Mutating an antibody Fv against a Bradyrhizobium DUF4325 domain-containing protein

Target sequence: MTTVIDIGRDFSRTPGGRLISDGPFSGQLFRDRTLAPALKDAVARGEKVTVVLDGPRGYLSSFLEEAFGGLVRFRVFDQKQLSGALEIVARDPFYEPYKRLALRYISEAKPSAIAAG

Starting Fv: VH: EVQLQESGPSLVKPSQTLSLTCSVTGDSIARNIWSWIRKFPGNKLEYMGYILTDRFTSYHPSLKSRISITRDTSKNQYYLQLNSVTTEDTATYYCARHPLDYWGQGTSVTVSS VL: DIVLTQSPATLSVTPGDSVSLSCRASQSVRSYLHWYQQKSHESPRLLIKYAKNLESGIPSRFSGSGSGTDFTLSINSVETEDFGMYFCQQAQSVPYTFGGGTKLEIK

Predicted complex (target, then binder):
């Protein structure tokens, strides 16, 4: 019923920066290739996506903002849809600051004037 | 290898602001979480707080009204400000990388008239 | 805050002795407990992470055990360079807290 995306296992042990143009394993790549498709499928089935942050040495804030805040900025989902469909997990407390930052990026994000379409 | 070095005054008068600098080499402060810790006389250690971004910090509740941690990524430095100090703030201050795997050498600060 | 109580406060030994240092937490920290050594005029050095995992470069005479609330740092055959302060630290929840330390000193 719940899809699990383990970033360290399923994407990269060394996540990169914001955009694909900035280098490999960017927040843009993760959002577009992995996270958004999984969320769209889960919402269609009334299910959830769990993203596990454990594994990588750490995250750049630009990765987290693009991957998670970008879902709202580009109107892929709104905050209400994400609260119902997305769970971000930090099993090791080392990752708790990254989880809190990702959640803050979602809550503070504003949809861009350029709507999907 | 990561190296951290504290700098700042060794003597501060009560009611003034303590200001310390941590200079980092071997890592970018933009990539990680950076902490301040202090050790009181008598060997009591206190985790003071951390900075993740310019707008994302976390502070020990007892210090929250007096503490500010900031950074300058162009200088690869981060800073501690502790306002309205008293003699009870006399301690050795350390900067460290989260999860406290690299520490600076420490700087002794005395708060006295 | 999670309180960490270290015992004994001071442990006097002769080089070659084997010793155990205790750290007890006021509530479960699971395995998120780390051990540090601090010698005079030095910064703390990470010895053991996650209760049991020896940090790279730390001699194998050091070991850690325990989970939940009761933790032990063991030193098999103490060497002269081992004298100093030992602190436990919990990383289960903020604010992170440290134990009061155990001083390991020469008898």
């Amino acid at each position: 019923m719940t899809t699990v995306i383990d970033i360290g296992r399923d994407f990269s042990r060394t996540p990169g920066g914001r955009l694909i143009s900035d280098g490999p394993f960017s927040g843009q790549l993760f959002r577009d290739r992995t996270l958004a498709p999984a969320l769209k499928d889960a919402v269609a089935r009334g299910e959830k996506v769990t993203v596990v942050l454990d594994g990588p040495r750490g995250y750049l804030s630009s990765f987290l903002e693009e991957a998670f805040g970008g879902l709202v900025r580009f109107r892929v989902f709104d905050q209400k849809q994400l609260s119902g469909a997305l769970e971000i997990v930090a099993r090791d407390p080392f990752y708790e600051p990254y989880k809190r930052l990702a959640l803050r990026y979602i809550s503070e994000a504003k949809p861009s004037a350029i709507a999907a379409g | 290898e990561v190296q951290l070095q504290e700098s700042g005054p060794s003597l501060v008068k009560p009611s003034q602001t303590l200001s310390l600098t941590c200079s980092v080499t071997g890592d970018s402060i933009a990539r990680n979480i950076w902490s301040w810790i202090r050790k009181f006389p008598g060997n009591k250690l206190e985790y003071m707080g951390y900075i993740l971004t310019d707008r994302f910090t976390s502070y020990h509740p007892s210090l929250k009204s007096r503490i500010s941690i900031t950074r300058d990524t162009s200088k690869n430095q981060y800073y501690l400000q502790l306002n309205s100090v008293t003699t009870e703030d006399t301690a050795t201050y350390y900067c460290a990388r989260h999860p406290l795997d690299y520490w600076g050498q420490g700087t002794s600060v005395t708060v006295s008239s | 805050d999670i309180v960490l109580t270290q015992s004994p406060a001071t442990l006097s030994v002769t080089p070659g002795d084997s010793v155990s240092l205790s750290c007890r937490a006021s509530q479960s920290v699971r395995s998120y407990l780390h051990w540090y050594q601090q010698k005079s005029h030095e910064s703390p050095r990470l010895l053991i992470k996650y209760a049991k995992n020896l940090e790279s470069g730390i001699p194998s005479r050091f070991s850690g055990s325990g989970s939940g609330t009761d933790f032990t740092l063991s030193i098999n055959s103490v060497e002269t360079e081992d004298f100093g302060m030992y602190f436990c630290q919990q990383a289960q929840s903020v604010p992170y807290t440290f134990g009061g330390g155990t001083k390991l000193e020469i008898k």

The site combined a helical surface (Pro93, Phe94, Tyr95, Pro97, Tyr98, Arg100, Leu101, Arg104) with loops around Arg57–Leu60 and Arg91–Asp92. The starting heavy chain covered the helical surface and the Arg57 loop, while the light chain sat by Asp92. Numbering is sequential along each chain.

All structures and outcomes here are computational predictions, and none has been measured experimentally. Each variant was built on and compared with the baseline, the best design up to that point.

1. Heavy N32W/Y50F/L52I with light Y32R ranked far worse. Heavy Asn32 had hydrogen-bonded to target Arg57, heavy Tyr50 and Leu52 had shared target Pro97, and light Tyr32 had lain against target Asp92 and Pro93 while bonding to the Arg91 backbone. The variant had no reliable pose, so no single mutation could be blamed.

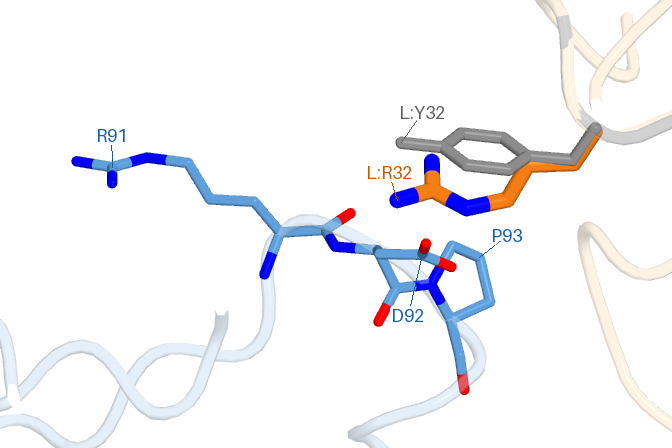
Light Y32R overlaid on the earlier pose by target Arg91, Asp92 and Pro93, with old side chains gray, new ones orange and target residues blue. Dashes in these pictures mark polar contacts in a single prediction; the description keeps to bonds found in a majority of the models.

2. Heavy N32R with light S31I was predicted to strengthen binding. Heavy Arg32 lay along target Arg57 and hydrogen-bonded to its backbone, while heavy Arg97 no longer sat near that residue's positive charge. Arg32 brought a like charge of its own, but the added packing may have compensated. Light position 31 made no lasting target contact before or after. Both mutations entered the baseline.

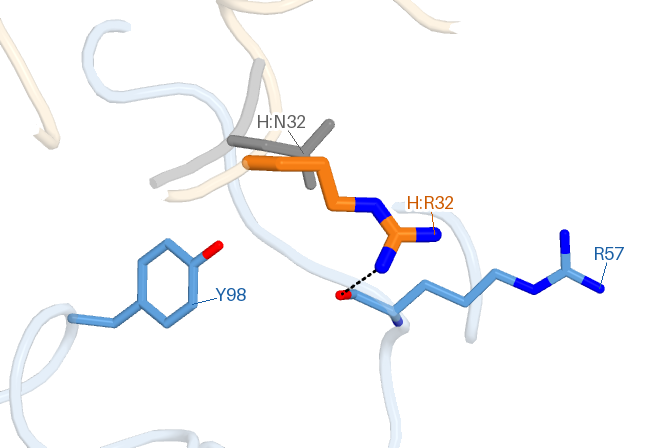
Heavy N32R with target Arg57 and Tyr98.

3. For heavy P99I with light Q92W, the predicted effect was negative. Heavy Ile99 rested on target Phe94 as the proline had, and light Trp92 packed against target Pro93, which the glutamine had only grazed. However, heavy His98 lost its hydrogen bond to the Phe94 backbone, and heavy Arg97 was back near target Arg57. Extra nonpolar contact was apparently not enough.

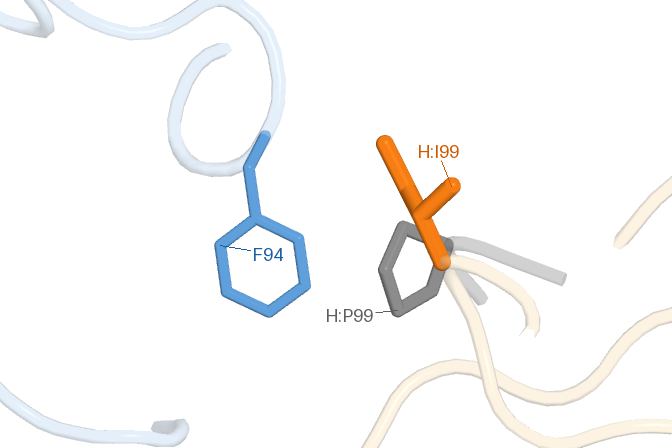
Heavy P99I beside target Phe94.

4. Heavy R32G with light I31K ranked about level with the baseline and was not kept. Glycine gave up the contacts with target Arg57, the heavy His98 hydrogen bond disappeared, and heavy Arg97 again approached Arg57. Heavy Arg31 gained packing on target Gly58 and Tyr59, perhaps offsetting those losses. Light Lys31 found no steady partner on the target.

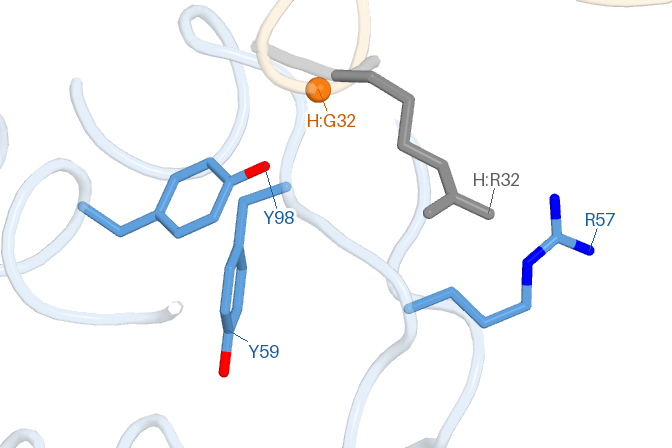
Heavy R32G near target Arg57, Tyr59 and Tyr98.

5. Heavy R32P/L52E was predicted to bind far more weakly. Heavy Leu52 had nestled among target Pro97, Tyr98 and Leu101, a nonpolar patch where burying a carboxylate would be costly. Proline removed the arginine that had engaged target Arg57 and could also have constrained CDR-H1. Without a dependable pose, both explanations remained inferences.

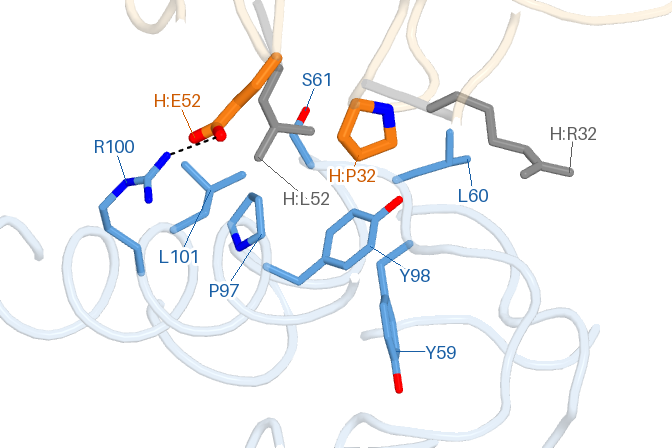
Heavy L52E/R32P with target Tyr59, Leu60, Pro97, Tyr98 and Leu101.

6. The predicted effect of heavy Y50K/F56V was strongly negative. Heavy Tyr50 had covered target Pro97, and heavy Phe56 had stretched across Pro97, Arg100, Leu101 and Arg104. The model settled on no clear arrangement. Replacing both rings probably removed too much packing surface, and the lysine added positive charge to a region already rich in it.

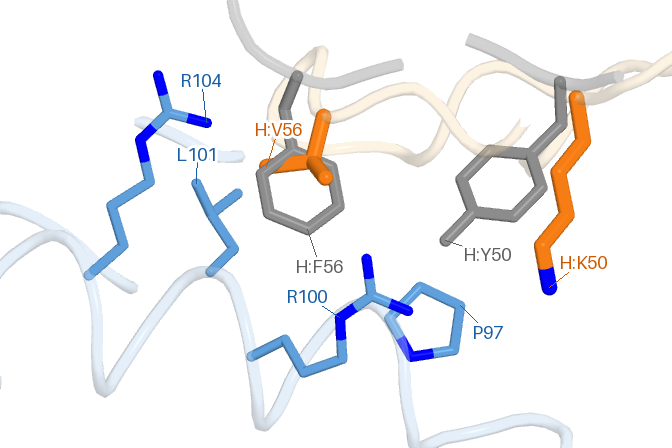
Heavy F56V/Y50K superimposed on the earlier pose, with target Pro97, Arg100, Leu101 and Arg104.

7. Heavy F56V with light Y50G ranked worse. The Fv shifted, and heavy Val56 touched target Ser61 and Leu101 instead of spanning the helix. Light Tyr50 had both packed against and hydrogen-bonded to target Asp92, and glycine did neither. Heavy Arg31 also left target Leu60, and the heavy His98 hydrogen bond was lost. Either smaller side chain could have let the pose slip.

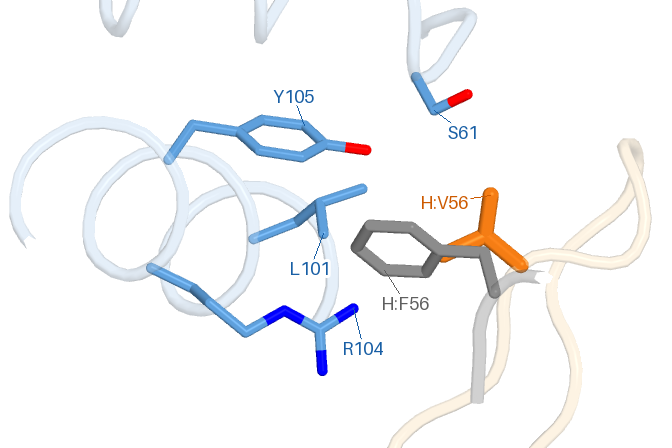
Heavy F56V with target Ser61, Leu101, Arg104 and Tyr105, the old binder laid onto the new pose.

8. Heavy R31I/I33V left predicted binding essentially unchanged. Heavy Arg31 had touched target Leu60 and hydrogen-bonded to the Pro15 backbone. Ile31 instead packed along target Gly58, Tyr59 and Leu60, with backbone hydrogen bonds to Tyr59 and Tyr98. Heavy Val33 kept the isoleucine's contacts with target Pro97 and Tyr98, and heavy Arg32 reached Phe94. These aliphatic replacements seemed tolerated, but the baseline stayed.

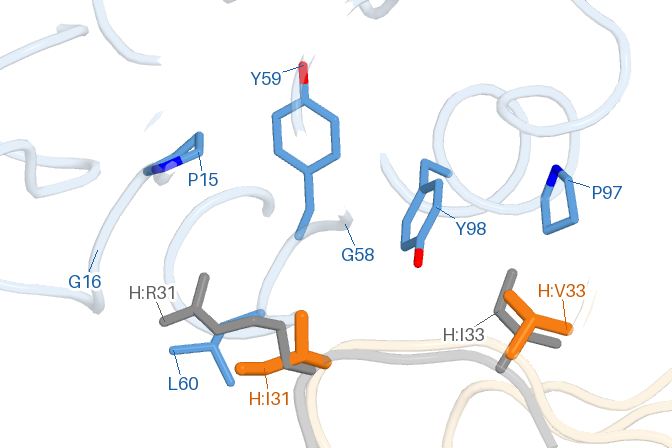
Heavy R31I/I33V with target Pro15, Gly58–Leu60, Pro97 and Tyr98.

9. Heavy I33Y/L52M was predicted to weaken binding. Heavy Met52 kept the leucine's partners, and heavy Tyr33 still met target Pro97 and Tyr98 while adding packing and a hydrogen bond at Phe94. Heavy Arg31 gained a backbone bond to target Tyr59, but heavy His98 lost its bond to Phe94. The contacts did not readily explain the drop, though a bulky ring or a more flexible methionine may have fitted less well.

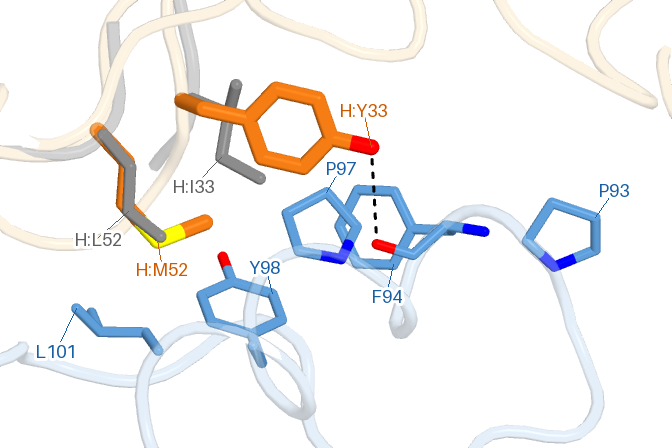
Heavy I33Y/L52M against target Phe94, Pro97, Tyr98 and Leu101.

10. Heavy R32G with light Y50L ranked much worse. Heavy Gly32 traded the target Arg57 contacts for a backbone hydrogen bond with Tyr59. Heavy Arg31 settled on Gly58 and Tyr59, close to the like charge of Arg57, and heavy His98 again lost its hydrogen bond. Light Leu50 scarcely reached target Asp92. Since R32G had been tolerated in variant 4, suspicion fell on putting a nonpolar side chain where the tyrosine's hydroxyl had served that aspartate.

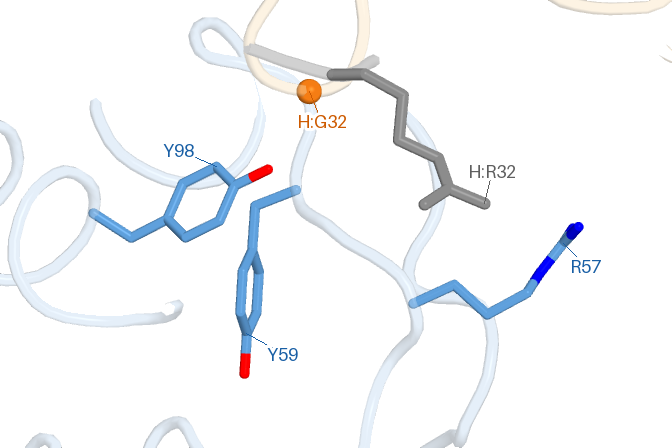
Heavy R32G alongside target Arg57, Tyr59 and Tyr98.

11. Heavy R31H/Y50F/L52Y with light Y32R was predicted to bind much more weakly. The mutations altered the heavy-chain residues on target Leu60 and the Pro97 patch, as well as the light-chain ring over target Asp92 and Pro93. No trustworthy pose emerged. Heavy Y50F and light Y32R had also appeared in variant 1, making them suspects, but both variants replaced heavy Leu52 too.

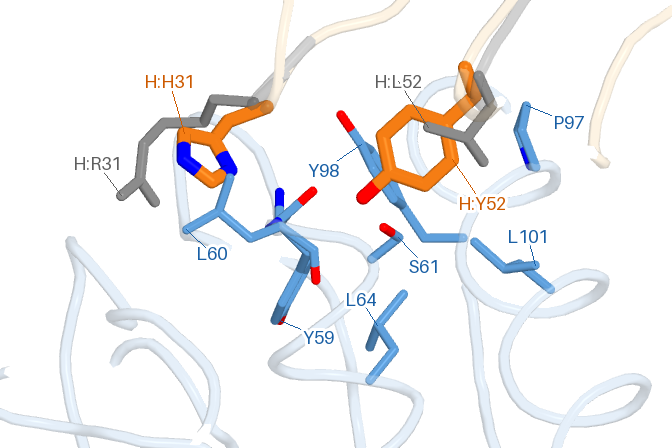
Heavy L52Y/R31H placed on the earlier pose, with target Tyr59, Leu60, Pro97, Tyr98 and Leu101.

12. With heavy L52K/T53I, the predicted effect was sharply negative. Heavy Thr53 had only brushed target Ser61, Leu101 and Tyr105, whereas Leu52 had been well seated against Pro97, Tyr98 and Leu101. The pose became uncertain. Together with variant 5, this suggested that the patch disfavored either charge, although a clash from Ile53 could not be excluded.

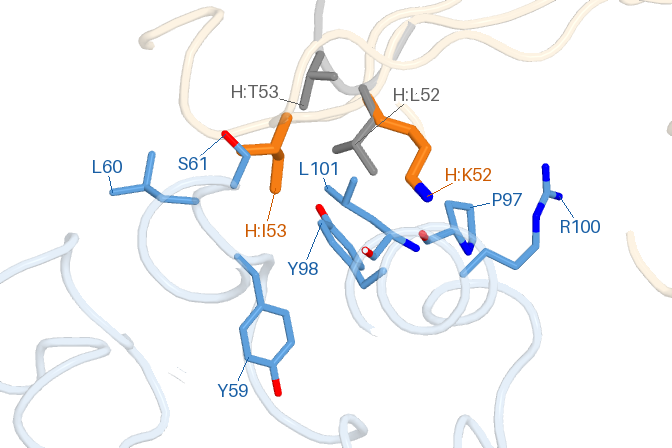
Heavy L52K/T53I overlaid on the earlier pose, with target Ser61, Pro97, Tyr98 and Leu101.

13. Heavy P99R with light Y50R ranked better. Heavy Arg99 preserved the packing on target Phe94 and added a hydrogen bond to Tyr95, a combination that suits a long side chain with a polar tip. Light Arg50 made only glancing contact with target Asp92, and the heavy His98 hydrogen bond was lost, so that bond was evidently dispensable here. Arg99 was the likelier source of the gain, though it was not tested alone. Both mutations were carried forward.

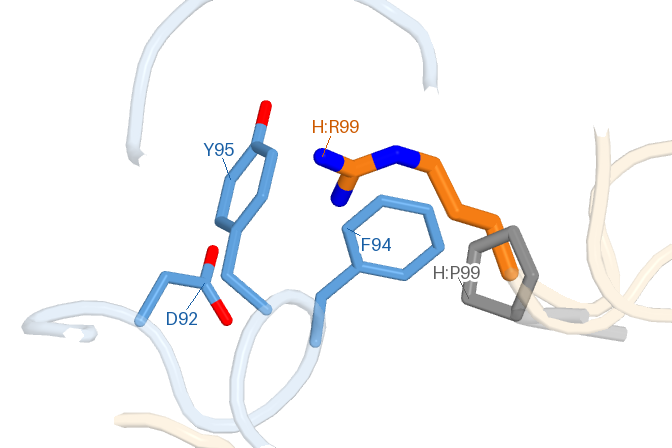
Heavy P99R with target Asp92, Phe94 and Tyr95.

14. Heavy R31G/R55G/F56S/R99Y ranked far below the new baseline. Heavy Gly31 hardly touched target Leu60, Gly55 lost the backbone hydrogen bond to target Arg104, and Ser56 merely skimmed the helix that the phenylalanine had covered. Heavy Tyr99 stayed on target Phe94 without bonding to Tyr95, and heavy Leu52 slipped off Tyr98. Heavy Asp54 gained packing on target Leu101 and a salt bridge with Arg104, apparently too little to compensate.

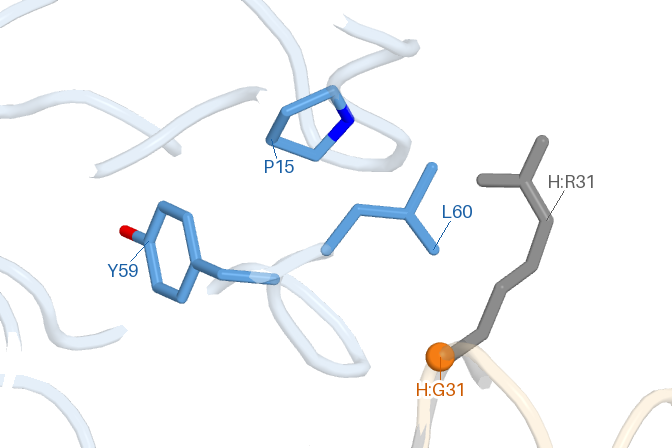
Heavy R31G near target Pro15, Tyr59 and Leu60.

15. Heavy A30V/R32N/S58Y with light R50Y was predicted to bind more tightly. Heavy Val30 packed on target Leu60, which the alanine had barely reached, and the restored light Tyr50 regained its packing and hydrogen bond with target Asp92. Heavy Arg32 had by then only grazed target Arg57, as did the returning asparagine. Heavy position 58 had no persistent target contact either way. Val30 and light Tyr50 offered the most plausible explanation, and all the mutations were kept.

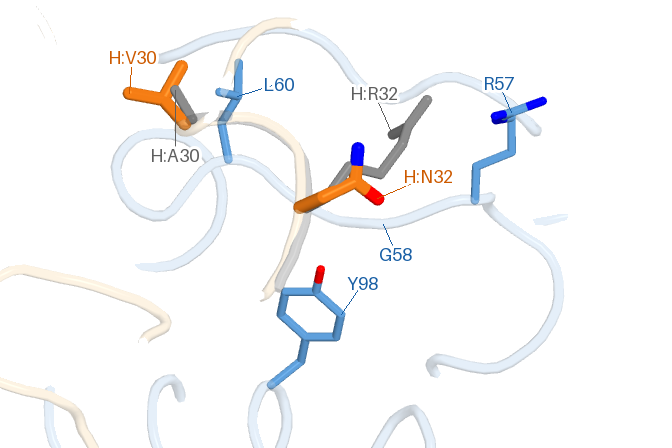
Heavy R32N/A30V with target Arg57, Gly58, Leu60 and Tyr98.

Variant 15 was the best design overall. It ranked far better than the start and had a confidently predicted interface. Its net mutations were heavy A30V/S58Y/P99R and light S31I.

Final Fv: VH: EVQLQESGPSLVKPSQTLSLTCSVTGDSIVRNIWSWIRKFPGNKLEYMGYILTDRFTYYHPSLKSRISITRDTSKNQYYLQLNSVTTEDTATYYCARHRLDYWGQGTSVTVSS VL: DIVLTQSPATLSVTPGDSVSLSCRASQSVRIYLHWYQQKSHESPRLLIKYAKNLESGIPSRFSGSGSGTDFTLSINSVETEDFGMYFCQQAQSVPYTFGGGTKLEIK

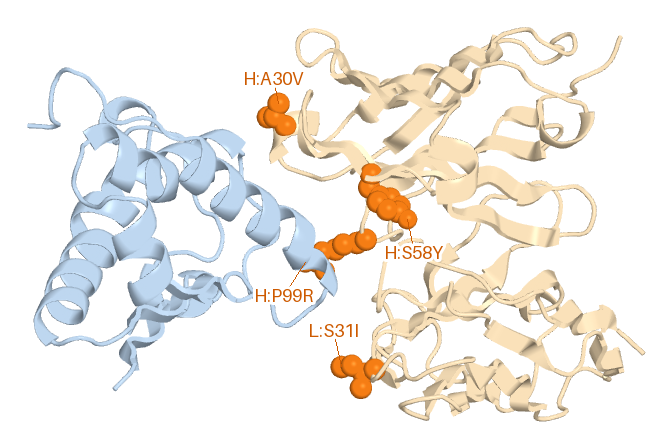
The final complex, with the target pale blue, the binder pale orange and side chains differing from the start as orange spheres.

The predictions favored a nonpolar core over target Pro97, Tyr98 and Leu101: a compact aliphatic residue at heavy 33, leucine at heavy 52, and aromatic rings at heavy 50 and 56, with the heavy Arg55 backbone bonded to target Arg104. Around that core, they favored heavy Val30 on target Leu60, heavy His98 and Arg99 on Phe94 with the arginine reaching Tyr95, and light Tyr32 and Tyr50 at Asp92 and Pro93. Heavy 31 and 32 accepted some variation, and light 31 and heavy 58 had no clear role at the interface.

The changes to avoid, judging from variants that always combined several mutations, were charge or extra bulk at heavy 52, a small side chain at heavy 56, loss of the tyrosines at heavy 50 or light 32, and glycine or leucine at light 50.